Q: The target is a bacterial cysteine-rich CPCC domain-containing protein: MADLPHRCPCCGCKTLATRGAYDICPVCFWEDDGQDDDDADDVRGGPNGDLSLTAGRANYRLFGASREQDLPHVRRPNPHEIADDS

The starting design is a 65-residue minibinder: SMETEKERVLAEVVAENPDLSDSQLREIAGFFNDVVKHPGNIASVDLFREKLEAKIARLKLAAAQ

Computed backbone of the complex, before any changes:
């Protein structure tokens, strides 16, 4: 397992080895296309389909995944994935 | 070009996976279009193949639900 210093832009957990490399966050299942705060409202039509990052963030807060269809695959974050980064 | 090499890899990997559904192929096309539009995200053909194969594996896993 790689050391994972980067936070997923959707759920905020430290799950990503790099940013923008299309890795899927195991906590929320957002596929990291490189979006962040400055383009969060854009619907890119890529790996996350019709979701903007803003929508994925709202979904995570509401039901614990970036998309409803990914609920069977997500997991709770480990404590070290949350810690240290206020 | 890097885009042309990635396109060649895409065609090869899709041909190796003849069981992909139309909806899975649309997901892959969206992924590829984003990769092309944001070339800094994946800087090598080898990394592209790795990410593409991982994408296909995830799509097949989701379909088995």
């Amino acid at each position: 397992m790689a050391d994972l210093p980067h936070r997923c832009p959707c759920c905020g957990c430290k799950t990503l080895a790099t940013r923008g490399a299309y890795d899927i966050c195991p906590v929320c299942f957002w596929e990291d296309d490189g979006q962040d705060d400055d383009d969060a409202d854009d619907v890119r039509g890529g790996p996350n389909g019709d979701l903007s990052l803003t929508a994925g963030r709202a979904n995570y807060r509401l039901f614990g995944a970036s998309r409803e269809q990914d609920l069977p695959h997500v997991r709770r974050p480990n404590p070290h994935e949350i810690a240290d980064d206020s | 070009s890097m885009e042309t090499e990635k396109e060649r890899v895409l065609a090869e990997v899709v041909a190796e996976n003849p069981d992909l559904s139309d909806s899975q192929l649309r997901e892959i096309a969206g992924f590829f279009n984003d990769v092309v539009k944001h070339p800094g995200n994946i800087a090598s053909v080898d990394l592209f193949r790795e990410k593409l194969e991982a994408k296909i594996a995830r799509l097949k896993l989701a379909a088995a639900q």

How does it sit?

A: Binder residues Phe31, Asp34 and Val35 in helix 2, with Asn41 and Ile42 in the following loop, surround target Tyr22. Along helix 3, Lys51 pairs with target Asp23, and Lys55 and Arg58 with target Glu31. All structures and binding changes here are a model's predictions, not measurements. Each trial mutates the incumbent, the best design so far, and only improvements carry forward.

Q: Does K51Y leave binding unchanged?

A: No, predicted binding goes down. Binder Lys51 rests against target Ala21 and forms a salt bridge with Asp23. Tyrosine is bulkier and cannot supply that charge, a plausible cause, though the variant cannot be placed reliably.

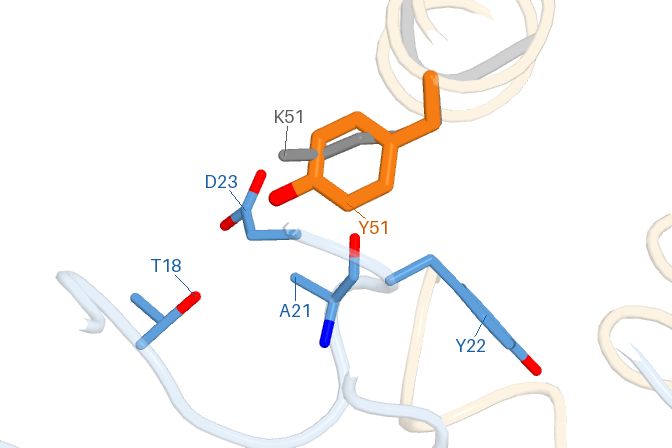
K51Y overlaid on the earlier pose, with the old side chain gray, the new one orange, and target Thr18, Ala21, Tyr22 and Asp23 blue. In every panel, a dashed line is a polar contact in that particular model; the description keeps to bonds found in a majority of the models.

Q: Tell me what I42F does to affinity for the target.

A: It lowers predicted affinity. Ile42, in the binder's loop, packs against target Tyr22. The variant's position is uncertain, but a rigid ring may not fit where the smaller, branched side chain does.

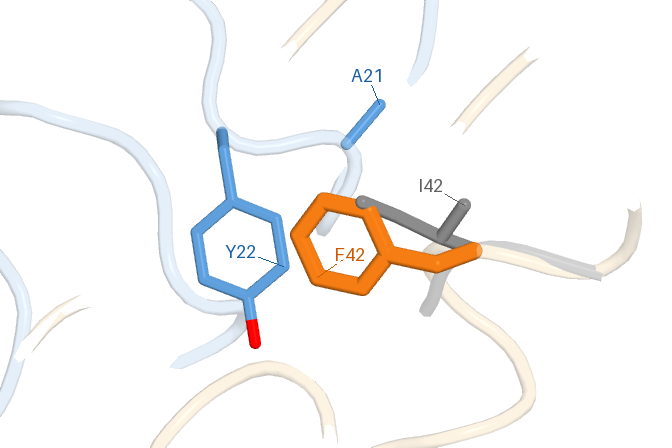
I42F overlaid on the earlier pose, beside target Ala21 and Tyr22.

Q: If we make F31S, do we lose affinity?

A: Yes, computed affinity falls. Binder Phe31 lies against target Tyr22, and small, polar serine probably cannot replace that aromatic surface. No dependable bound arrangement emerges to confirm this.

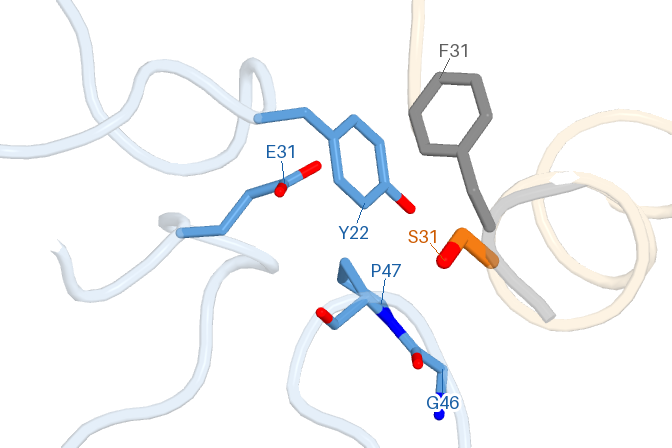
F31S overlaid on the earlier pose, near target Tyr22, Glu31 and Pro47.

Q: Any binding benefit from N41Q?

A: Yes, a predicted benefit, making this the incumbent. Binder Asn41 touches target Gly20 and hydrogen-bonds to Tyr22 and the Asp33 backbone. Glutamine keeps all that and adds a bond to the Gly20 backbone, suggesting that its extra reach helps. Binder Phe31 and Asp34 also gain packing against target Pro47 and Gly46, respectively.

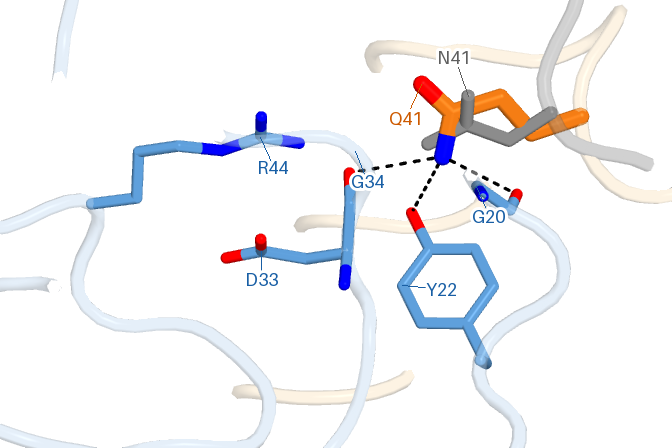
N41Q with target Gly20, Tyr22 and Asp33.

Q: Does Q24E leave binding unchanged?

A: No, modelled binding weakens. Neither side chain at this helix 2 position holds a target contact. Elsewhere, binder Phe31 and Lys55 lose contacts with target Pro47, while Ala62 and Gln65 gain them with target His73. Any effect of the added negative charge seems indirect.

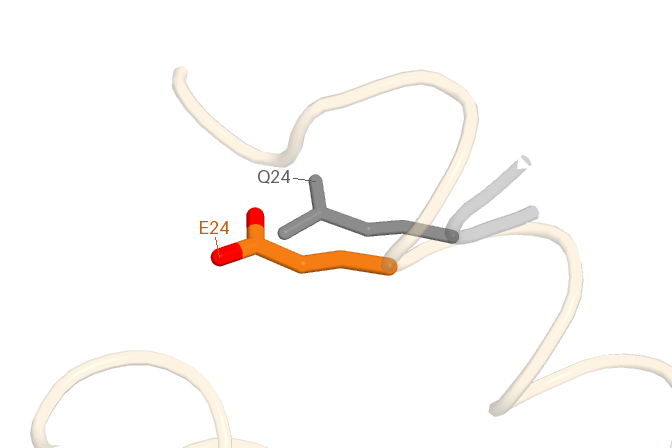
Q24E, with no target residue close enough to draw.

Q: What does K55H do to affinity?

A: It raises predicted affinity greatly and joins the incumbent. Binder Lys55 forms a salt bridge with target Glu31 and bonds to the Pro47 backbone, but sits near the target's positive Arg67. Histidine hydrogen-bonds to Glu31 and packs against both it and Pro47. A compact, mostly neutral ring probably satisfies the acid while easing repulsion. The gain comes despite binder Gln41 losing its hydrogen bond to target Tyr22.

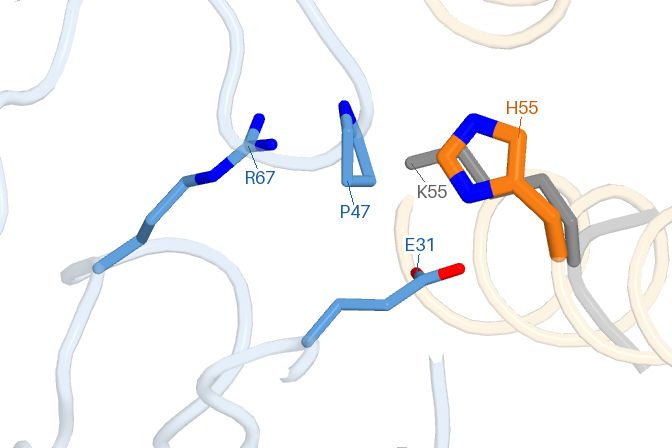
K55H with target Glu31, Pro47 and Arg67.

Q: If we make E27K, do we lose affinity?

A: Yes, affinity is predicted to fall. Glu27 in binder helix 2 forms a salt bridge with target Arg67, whereas lysine finds no lasting partner. Reversing the charge likely removes a useful attraction.

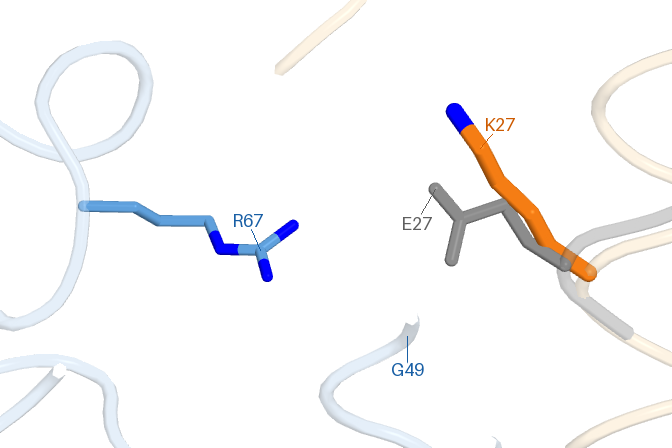
E27K with target Gly49 and Arg67.

Q: Any binding benefit from A62L?

A: No benefit and no harm is predicted. Late in binder helix 3, leucine leans on target Gln69 just as alanine does. Other contacts shift both ways: for example, binder Leu61 gains target Phe29, while binder Glu27 loses its salt bridge.

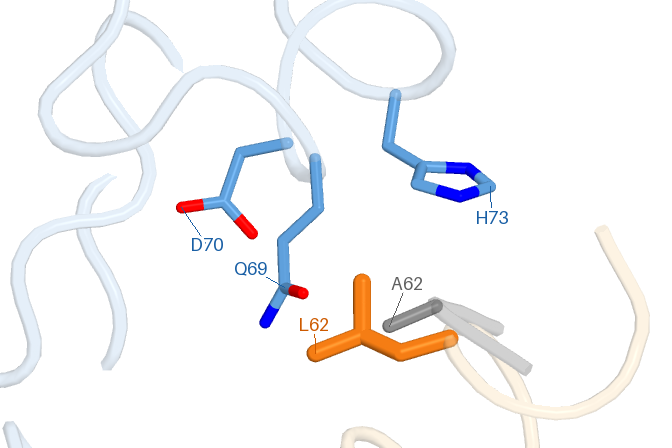
A62L with target Gln69, Asp70 and His73.

Q: Does A62S leave binding unchanged?

A: Yes, essentially unchanged in the model. Serine only grazes target Gln69, Asp70 and His73, so alanine's packing against Gln69 appears to contribute little.

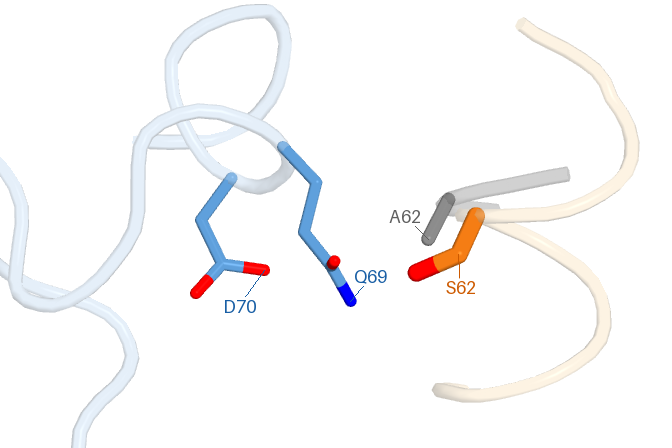
A62S with target Gln69 and Asp70.

Q: Tell me what V35Y does to affinity.

A: It lowers predicted affinity sharply. Binder Val35 sits against target Tyr22, and a much larger side chain probably crowds that cluster. The variant has no trustworthy placement, so the clash is an inference.

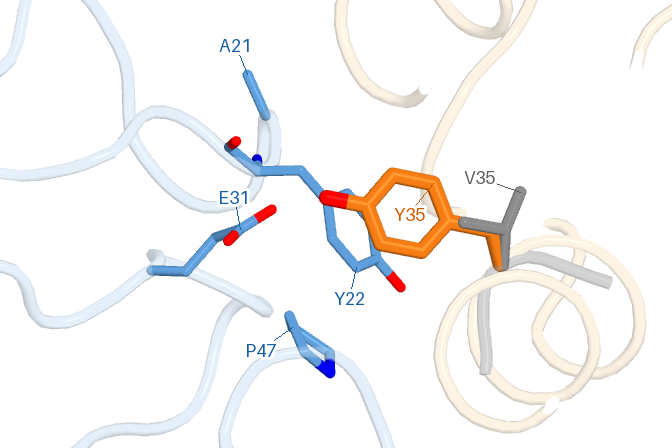
V35Y overlaid on the earlier pose, near target Ala21, Tyr22, Glu31 and Pro47.

Q: If we make K51M, do we lose affinity?

A: Yes, computed affinity falls steeply. Binder Lys51 now packs against target Ala21 and Tyr22, bonds to the Ala21 backbone and pairs with Asp23. Methionine has a similar shape but no charged tip, and the complex becomes uncertain. Packing alone seems insufficient here.

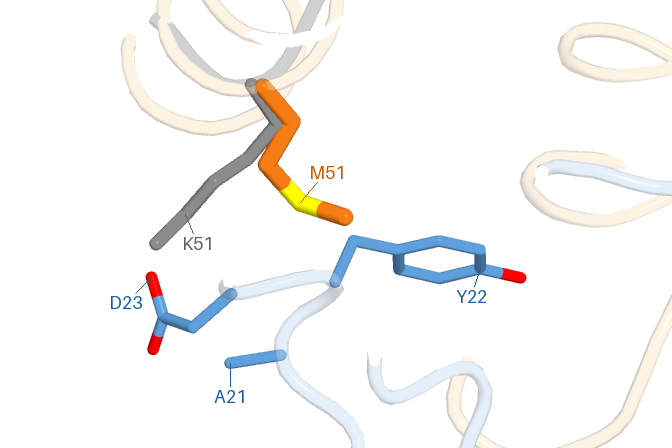
K51M overlaid on the earlier pose, beside target Ala21, Tyr22 and Asp23.

Q: Any binding benefit from R58K?

A: Yes, a predicted benefit, and the incumbent takes it on. Binder Arg58 lies across target Ile24 and Phe29, pairing with Glu31 and Asp70. Lysine gives up Asp70, keeps the rest and adds a hydrogen bond to the Phe29 backbone. Its smaller charged tip may fit better, although target Arg67 remains close.

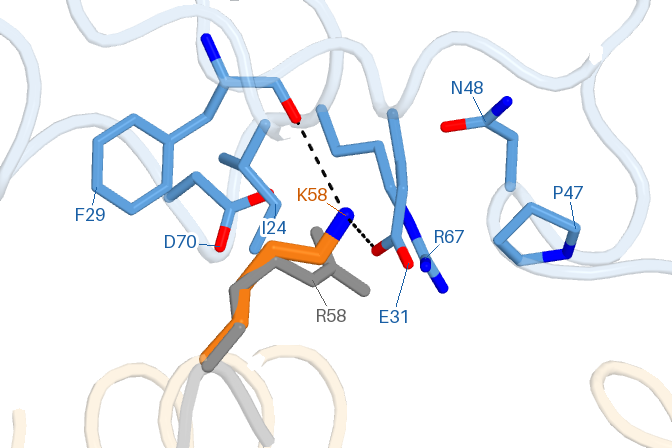
R58K with target Ile24, Phe29, Glu31, Arg67 and Asp70.

Q: Does Q65T leave binding unchanged?

A: Yes, predicted binding is about the same. The binder's last residue trades a hydrogen bond to the target's Gln69 backbone for packing against His73, while still touching Pro72. The exchange looks roughly even.

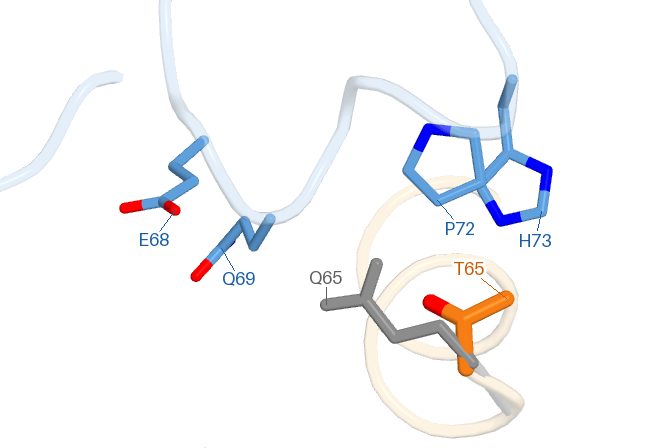
Q65T with target Gln69, Pro72 and His73.

Q: What does A54S do to affinity?

A: It leaves modelled affinity about where it was. Alanine and serine at this helix 3 position both merely brush target Ile24, and the hydroxyl finds no target partner.

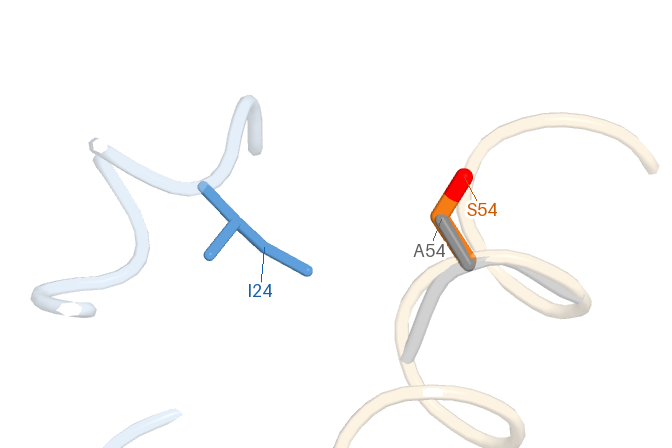
A54S with target Ile24.

Q: If we make Q41F, do we lose affinity?

A: Yes, expected affinity falls. Phenylalanine packs against target Gly20, Tyr22, Asp33 and Gly34, but cannot make glutamine's hydrogen bonds to the Gly20 and Asp33 backbones. Those polar groups apparently need a bonding partner more than a hydrophobic cover.

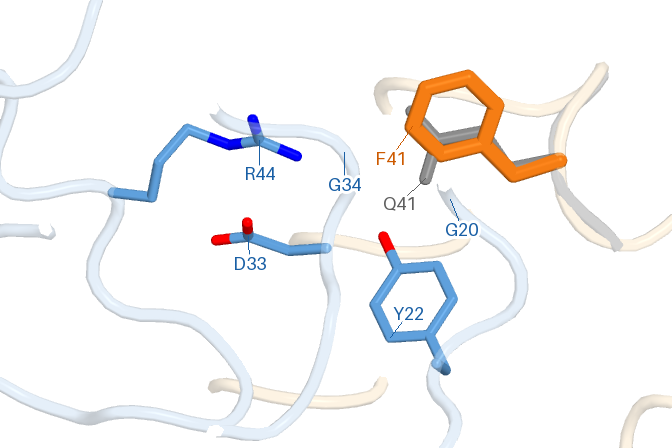
Q41F with target Gly20, Tyr22, Asp33 and Gly34.

Q: Any binding benefit from K51Q?

A: None, it's a large predicted liability, and the model cannot settle on a binding mode. Glutamine can donate hydrogen bonds but cannot reproduce lysine's salt bridge to target Asp23. As with tyrosine and methionine, the missing charge is the likely problem.

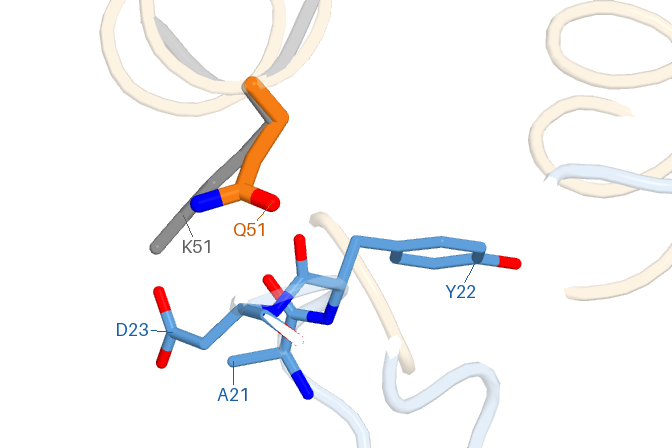
K51Q overlaid on the earlier pose, beside target Ala21, Tyr22 and Asp23.

Q: Does E3R leave binding unchanged?

A: Yes, computed binding holds about level. Neither residue at this spot in binder helix 1 consistently reaches the target, which probably explains why reversing the charge is tolerated.

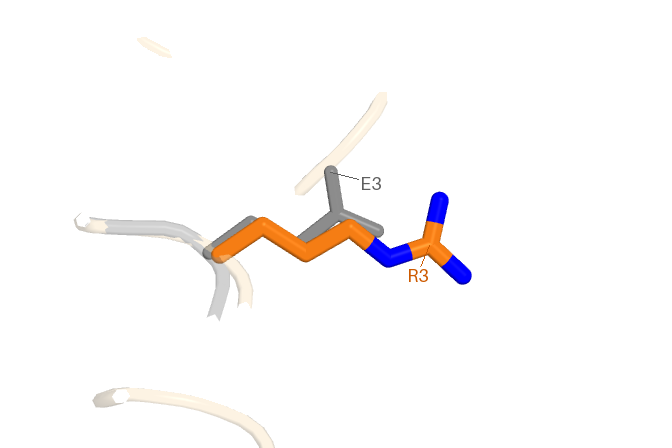
E3R, with no target residue close enough to draw.

Q: Tell me what K58Q does to affinity.

A: It lowers predicted affinity greatly. Glutamine still packs against target Ile24 and Phe29 and gains a hydrogen bond to Asp70, but loses the Glu31 salt bridge and the Phe29 backbone bond. Since arginine and lysine both pair with Glu31, positive charge appears important here.

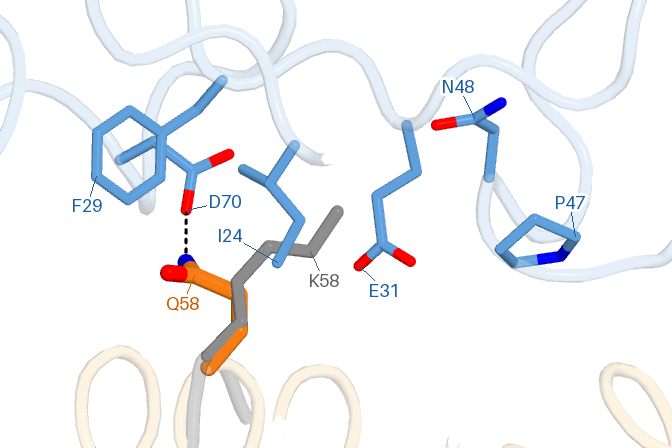
K58Q with target Ile24, Phe29, Glu31 and Asp70.

Q: If we make A62Q, do we lose affinity?

A: No, predicted affinity is kept. Glutamine retains the contact with target Gln69 and adds a hydrogen bond to Asp70, while binder Leu61 gains target Phe29. Binder Glu27 loses its salt bridge with target Arg67, perhaps offsetting those gains.

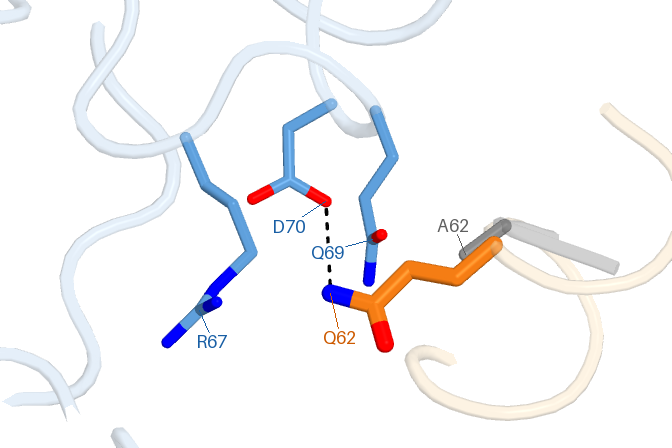
A62Q with target Arg67, Gln69 and Asp70.

Q: Which design is best overall?

A: The incumbent carrying N41Q, K55H and R58K, predicted to bind far better than the start, with a confidently modelled interface: SMETEKERVLAEVVAENPDLSDSQLREIAGFFNDVVKHPGQIASVDLFREKLEAHIAKLKLAAAQ

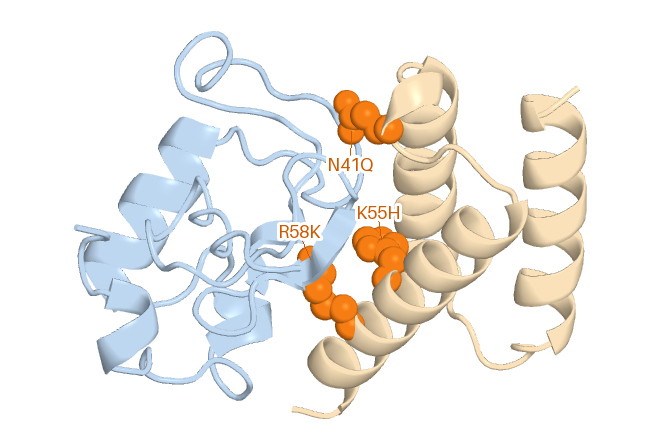
The final complex, with the target pale blue, the binder pale orange, and the side chains from N41Q, K55H and R58K as orange spheres.

Q: What does this target want from a binder?

A: The predictions favor a snug hydrophobic cluster of binder Phe31, Val35 and Ile42 around target Tyr22, with Gln41 hydrogen-bonding to nearby target backbone. Binder Asp34 and His38 engage target Arg44, though no trial tests them.

They also favor carefully placed charge: Lys51 for target Asp23, Lys58 for target Glu31, and Glu27 for target Arg67. At binder position 55, between target Glu31 and Arg67, they prefer a mostly neutral, hydrogen-bonding histidine.

They argue against large rings at binder positions 35, 41 and 42, shrinking 31 to serine, neutralizing 51 or 58, reversing the charge at 27 and, for less clear reasons, glutamate at 24. Positions 3, 54, 62 and 65 tolerate the mutations tried, without predicted gain.